A site that mixes exposed hydrophobic side chains with polar edges poses a double problem: a binder must cover the greasy surface while finding partners for the polar groups it shields from water. Here the site lay across the helices, strands and loops of a nuclear transport factor 2 family protein from Actinomycetes, and the binder was a 78-residue miniprotein. All structures and binding changes described here were predicted by computation, not observed in experiments.

Target sequence: MITVDNTLAERIRSLFAAVDNRDTAALAELFDDNITFRFGSADPIDGKEAVLSTSEAFLGSLAGIRHEIENLWQVDTDRVVVTMTVHYDRTDGGKVSLPCVNTFRIRDNHITEYQIYMDVNPVFA

Starting binder: SRRRVIKAVVRFIRQMFPPAYPVLKKRADEVKAANGGKDASDDELVDKVLDGLSPEERKVAFKGGRLPRSPLKFLVND

Predicted starting complex, target first:
Amino acid sequence: MITVDNTLAERIRSLFAAVDNRDTAALAELFDDNITFRFGSADPIDGKEAVLSTSEAFLGSLAGIRHEIENLWQVDTDRVVVTMTVHYDRTDGGKVSLPCVNTFRIRDNHITEYQIYMDVNPVFA
Amino acid sequence: SRRRVIKAVVRFIRQMFPPAYPVLKKRADEVKAANGGKDASDDELVDKVLDGLSPEERKVAFKGGRLPRSPLKFLVND
């Protein structure tokens, strides 16, 4: 049985807070320089600058975003799985809430792997 | 490098916004070609892309919403 490391949990909660607040400086502090990121079926993106720029482009397409964490599971010493509902505010005034899973690898208090599993299509339908 | 970053973001935009990408990319390429390498700010180029869209193109690209300027800045620098 793996007990959740409160420091890892705090880093992951800080990630979602930073995304919700569009806080690029906070994201930059959380990400490893060599982070690998993947969103759904899109190709992986490597490197902190590329991942931050991708986040800017995606979040810039929304009027708002909020992550409602449902479960946070530590599945190895350095790996976390988070289940959640994500609430999207569209730029046309529409609102969409969708289920989502994120997986992370954390080394030396920095996120080195970040993968998002969801069907985001309803946000842009 | 900045060029590598722009390419990665543009690839992501293509994959995440399939109906919008072809419309916006075509217009961005036309705006860049018409500018002819003259100095222009990202905001000026983005304004020209947005101003050049027909009502039908806006409907395809935005689906009644509005794509914020940030993704367009990457397309005009691609």
């Amino acid at each position: 049985m793996i007990t959740v490391d409160n420091t890892l949990a705090e880093r992951i909660r800080s990630l979602f807070a930073a995304v919700d607040n569009r806080d690029t400086a906070a994201l930059a502090e959380l990400f490893d320089d060599n982070i690998t990121f993947r969103f759904g079926s899109a190709d992986p993106i490597d490197g902190k600058e590329a991942v931050l720029s991708t986040s800017e482009a995606f979040l810039g397409s929304l009027a708002g975003i909020r992550h409602e964490i449902e479960n946070l599971w530590q599945v190895d010493t350095d790996r976390v799985v988070v289940t959640m509902t994500v609430h999207y505010d569209r730029t046309d005034g529409g609102k969409v809430s969708l289920p989502c899973v994120n997986t992370f690898r954390i080394r030396d208090n920095h996120i080195t792997e970040y993968q998002i599993y969801m069907d985001v299509n309803p946000v842009f339908a | 490098s900045r060029r590598r970053v722009i390419k990665a973001v543009v690839r992501f935009i293509r994959q995440m916004f399939p109906p919008a990408y072809p419309v916006l990319k075509k217009r961005a390429d036309e705006v860049k070609a018409a500018n002819g390498g003259k100095d222009a700010s990202d905001d000026e180029l983005v304004d020209k892309v947005l101003d050049g869209l027909s009502p039908e193109e806006r409907k395809v690209a935005f689906k009644g919403g509005r794509l914020p300027r940030s993704p367009l800045k990457f397309l005009v620098n691609d």

Initially, the binder's first helix placed F12 among target F39, A42, I45, T54 and F58, while binder R11 and Q15 made polar contacts with target D43. A later loop and helix lay along target S53, A57, G60 and S61 and reached T91. Each step was compared with the parent sequence, meaning the best design up to that point.

The first step, L67S, was predicted to strengthen binding greatly. Leucine in this binder loop had only grazed target S61, whereas serine formed a backbone-to-backbone hydrogen bond with it. Binder G65 also gained hydrogen bonds to target T91, although binder F17 lost target F124. Because the new bonds used the binder's main chain, the smaller residue probably helped the loop settle against the target. S67 joined the parent sequence.

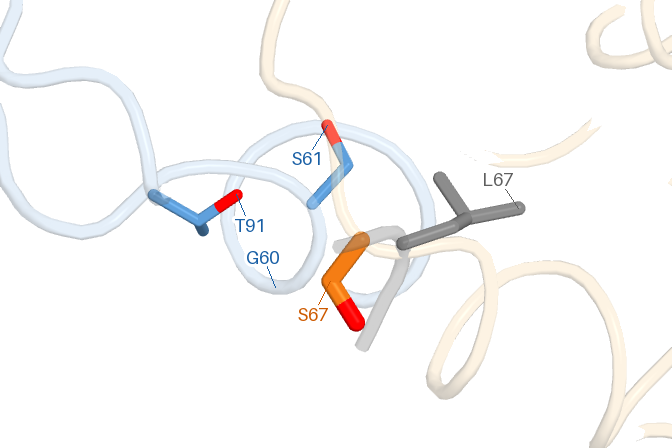
L67S beside target G60, S61 and T91, with the old side chain gray, the new one orange and target residues blue. The close-ups each come from a single predicted structure, whose polar contacts are dashed; some don't hold up in repeat predictions, and the text doesn't count them.

F17P was strongly disfavored by the calculation. Binder F17, just beyond the first helix, had rested on target S61, but the variant could not be placed reliably. Proline removes the aromatic ring and restricts the backbone, and either might have been responsible.

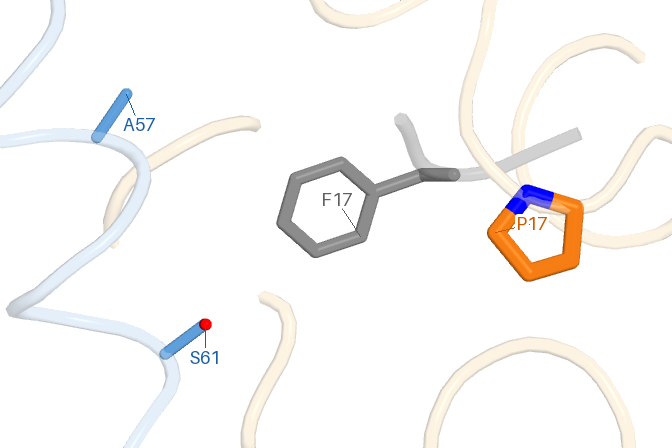
F17P overlaid on the earlier design's pose, near target A57 and S61.

With M16L+F17P, predicted affinity was much lower. Binder M16 had contacted target F39, and again no dependable binding arrangement emerged. Leucine did not rescue the proline variant, but its own effect could not be judged.

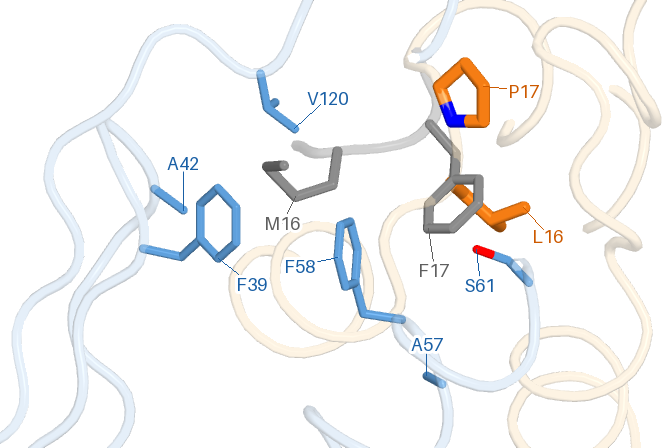
M16L+F17P overlaid on the earlier pose, with target F39, F58, S61 and V120.

P71W+F74Y was predicted to be advantageous. In the binder's last helix, P71 had scarcely reached target A57; tryptophan lay against both A57 and S61 and hydrogen-bonded to the A57 backbone. Tyrosine kept the ring contacts with target S53 and A57 and added a hydrogen bond to E56. Both side chains combine a broad face with a polar group, which plausibly suits this partly polar helix. Their contributions were not separated, and both were carried forward.

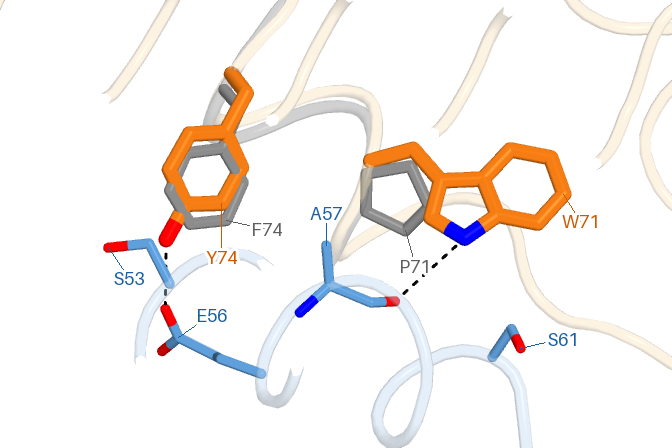
P71W+F74Y against target S53, E56, A57 and S61.

The loop substitutions G64W+R66S were predicted to be highly damaging. Tryptophan kept the backbone bond to target R90 and added contacts with F124, while serine retained target F124 and reached S61 and T91. However, binder W71 lost its bond to target A57 and its packing against S61. Replacing a flexible glycine may have shifted the neighboring helix, though either substitution could be responsible.

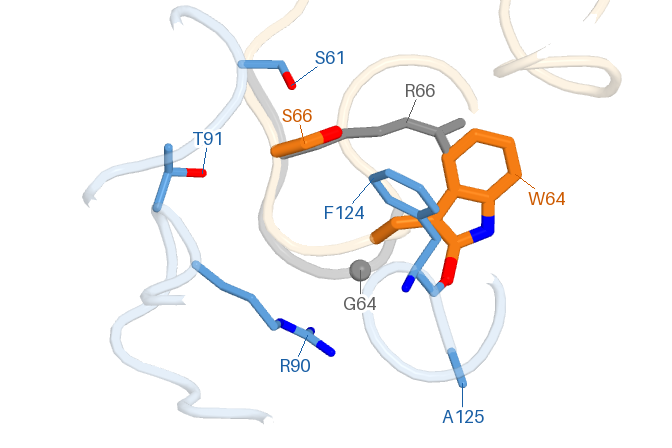
G64W+R66S near target S61, R90, T91 and F124.

I13F+S70G left predicted affinity about the same. Binder position 13 made no lasting target contact with either side chain. Glycine gave up serine's hydrogen bond to target A57 and its contact with G60, but gains elsewhere, including binder W71 against target F58, may have compensated. The parent sequence was retained.

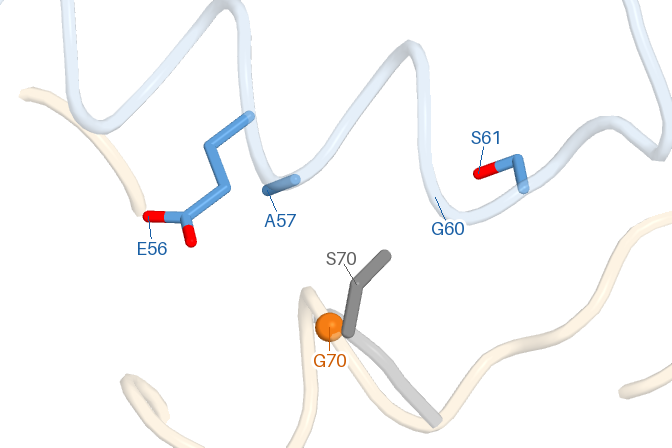
S70G beside target E56, A57, G60 and S61.

I13F+R66M was favored by the calculation and became the parent sequence. Binder F13 again had no persistent target partner. Arginine had touched target F124, whereas methionine spanned F124 and S61, and binder W71 took over from F12 and F17 against target F58. A flexible, uncharged chain may suit the surface beside target F124, but neither substitution was tested alone.

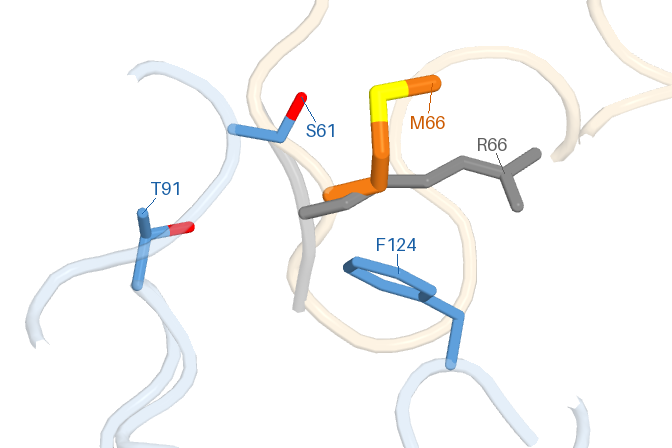
R66M with target S61, T91 and F124.

M66Y was predicted to weaken binding. Tyrosine preserved the contacts with target S61 and F124 and even added a backbone hydrogen bond to T91. The contacts do not explain the loss, but this single substitution showed a computed preference for methionine over tyrosine.

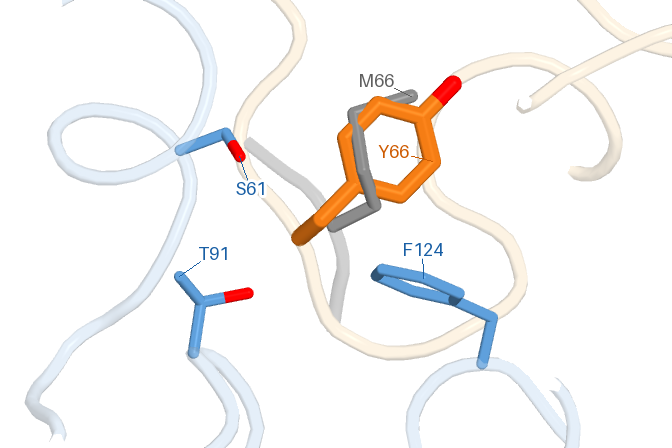
M66Y with target S61, T91 and F124.

For M66Q+S67F, predicted affinity fell sharply. Glutamine exchanged methionine's packing against target S61 and F124 for a backbone bond to T91. Phenylalanine lost serine's hold on target S61, and binder G65 lost its bonds to target T91. Together the substitutions seem to have unseated the loop.

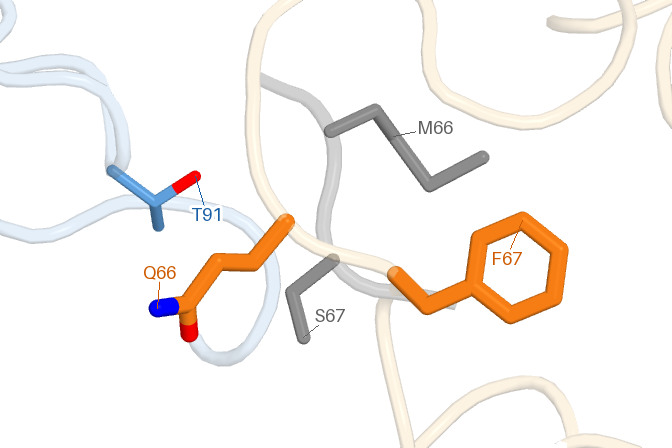
M66Q+S67F near target T91, with the old binder overlaid on the new pose.

G65H+M66L was disfavored by the calculation. Histidine kept glycine's backbone bonds to target T91 and added contacts with R90 and D92, while leucine retained methionine's partners and reached target L62. Binder S67 stopped packing against target S61, but the contacts offer no clear explanation. A more extensive interface need not be a more favorable one.

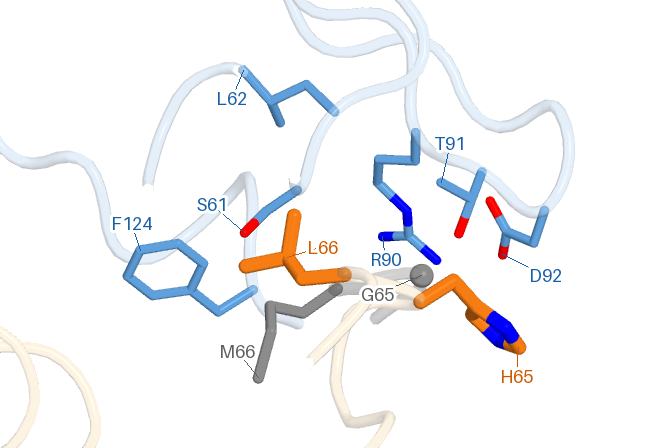
G65H+M66L among target S61, L62, R90, T91, D92 and F124.

M66Q+W71F lowered predicted affinity. Glutamine kept target F124 but lost S61. Phenylalanine still covered target A57 and F58, yet it has no ring NH, and the hydrogen bond that tryptophan made to target S61 in this parent disappeared. Loosening the hold on that serine from two sides may account for the result.

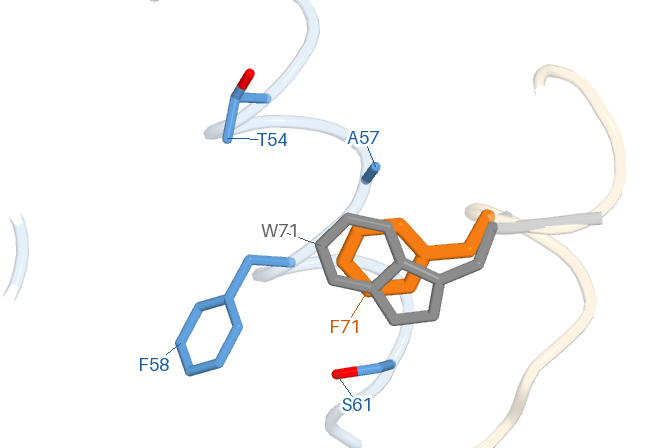
W71F against target T54, A57, F58 and S61.

A8L, in the first helix, was predicted to be tolerated, with no clear gain, and was not adopted. Alanine had skimmed target I45 and A50, and leucine made firmer contact with A50. Meanwhile binder R11 traded its salt bridge with target D43 for a hydrogen bond to the target P44 backbone, perhaps offsetting any benefit.

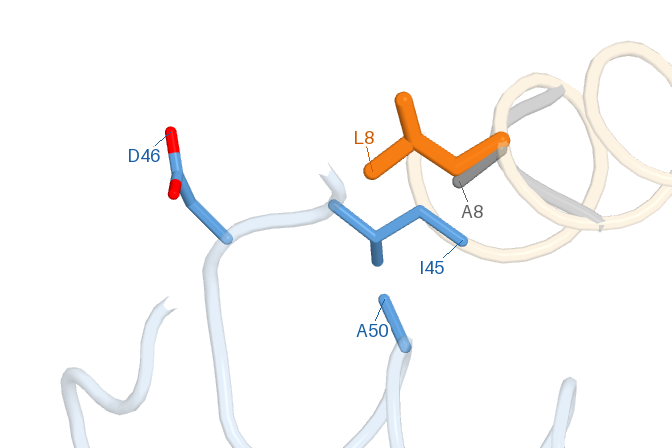
A8L near target I45, D46 and A50.

R4N+W71I was predicted to be damaging. Binder R4 had hydrogen-bonded to the backbone of target D46, and binder W71 had engaged target A57, F58 and S61. Neither replacement maintained a target contact. Both probably lacked the necessary reach, although the cost cannot be divided between them.

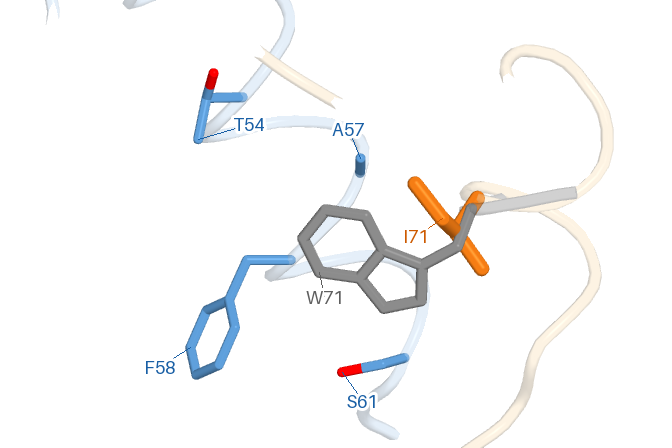
W71I with target T54, A57, F58 and S61.

F12W+G64D was predicted to weaken binding substantially. The larger ring kept target F39, I45 and T54 but exchanged A42 for F58. In the loop, aspartate touched target F124 and lost glycine's backbone bond to target R90. Crowding around the ring, reduced loop flexibility and a charge beside a hydrophobic residue are all possible causes.

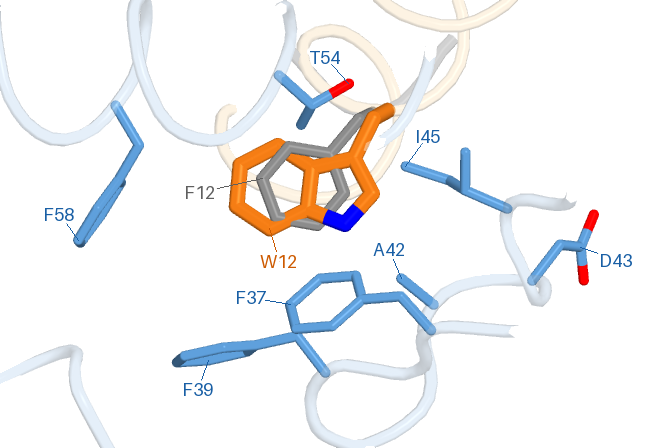
F12W among target F39, A42, I45, T54 and F58.

K63I made little difference to predicted affinity and was not carried forward. Lysine had brushed target F124 and A125, whereas isoleucine sat against F124. Binder G65 lost its bonds to target T91, and binder M66 left target S61 while gaining R90 and T91. New packing apparently could make up for lost hydrogen bonds in this loop.

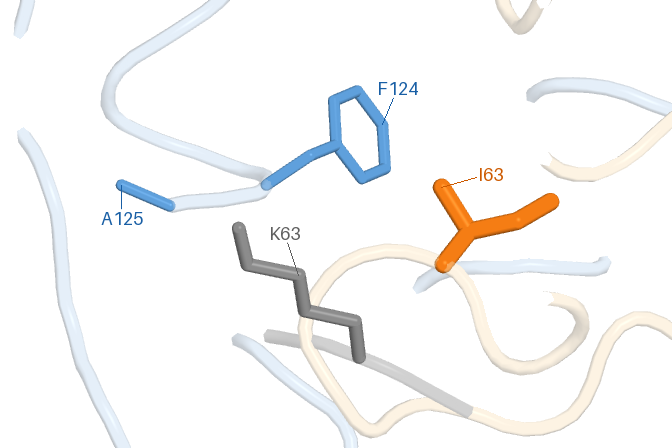
K63I beside target F124 and A125.

With F12M+M66V, predicted affinity was lower. Methionine at binder position 12 kept target A42, I45 and T54 but lost F39, while valine retained target S61 and F124. The missing contact between aromatic rings is a plausible cause, though valine's branching next to the backbone might also have disturbed the loop.

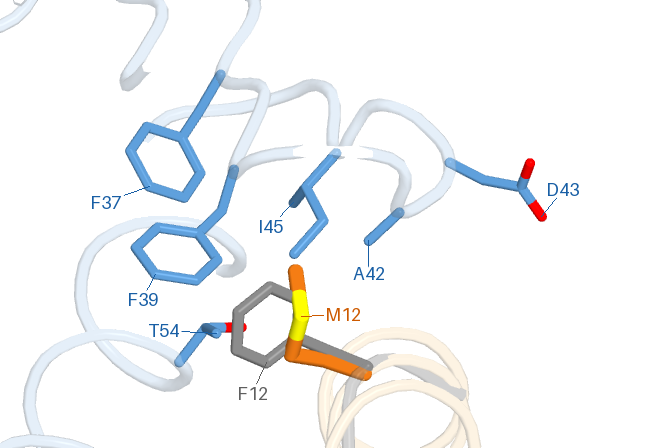
F12M among target F39, A42, I45 and T54.

M66F+S67L was disfavored by the calculation. Phenylalanine still met target S61 and F124, and leucine kept the backbone bond to target S61 while also touching T91. That bond therefore did not require serine. Binder G65 lost its backbone-to-backbone bond with target T91, suggesting that the added bulk altered how the loop sat.

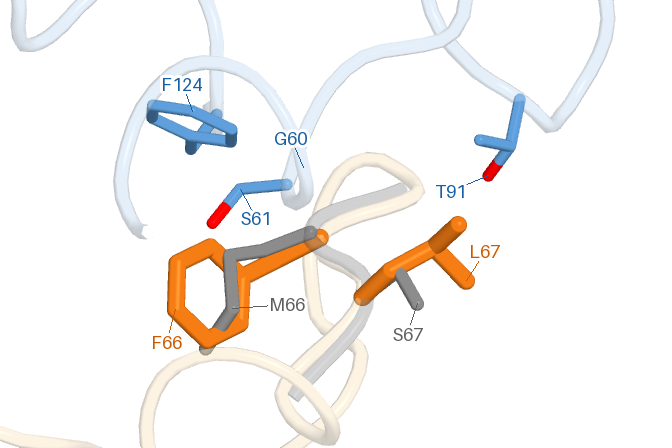
M66F+S67L near target G60, S61, T91 and F124.

A8L+F12Y was predicted to weaken binding. Leucine again met target A50, and tyrosine kept all of phenylalanine's partners while adding target F37. Farther away, binder S70 lost its bond to target A57. Since A8L alone had been neutral, tyrosine was the likelier cause, perhaps because its hydroxyl entered a hydrophobic pocket without a hydrogen-bonding partner.

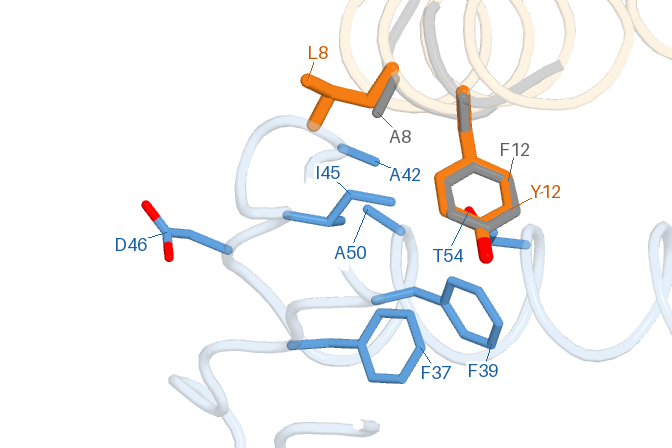
A8L+F12Y with target F37, F39, A42, I45, A50 and T54.

The best design overall was the parent sequence established at the seventh step, carrying I13F+R66M+L67S+P71W+F74Y. Its predicted affinity was much higher than that of the start, and its interface was modelled with confidence.

Final binder: SRRRVIKAVVRFFRQMFPPAYPVLKKRADEVKAANGGKDASDDELVDKVLDGLSPEERKVAFKGGMSPRSWLKYLVND

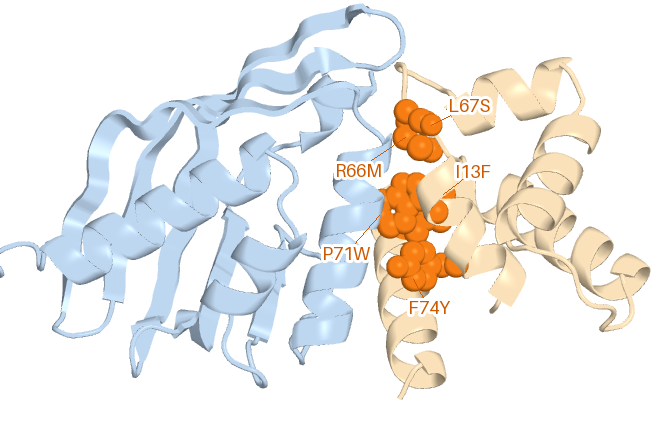
The final complex, with the target pale blue, the binder pale orange and side chains that differ from the start as orange spheres.

The predictions favor a binder that engages this target in three regions. On the first helix, phenylalanine at position 12 fits among target F39, A42, I45 and T54; variants carrying tryptophan, methionine or tyrosine there all fared worse, though each had a second substitution. Binder R4, R11 and Q15 supply polar partners for target D46 and D43, while binder M16 and F17 provide hydrophobic cover for target F39 and F124. Proline at position 17 is strongly disfavored.

In the loop, the predictions favor glycines at binder positions 64 and 65 and a small serine at 67, whose backbones bond to target R90, T91 and S61 respectively, with a flexible methionine at 66 against target S61 and F124. Larger residues at binder positions 64, 65 and 67 accompanied weaker predicted binding, whereas positions 8 and 63 tolerated aliphatic replacements without benefit.

On the last helix, the favored pair is binder W71 and Y74, whose aromatic faces cover target S53, A57 and F58. The tryptophan also hydrogen-bonds to target S61, while the tyrosine's earlier bond to target E56 was absent from the final model. Variants with a smaller residue at binder position 71 were disfavored, so the predictions support keeping a large ring there that can also donate a hydrogen bond.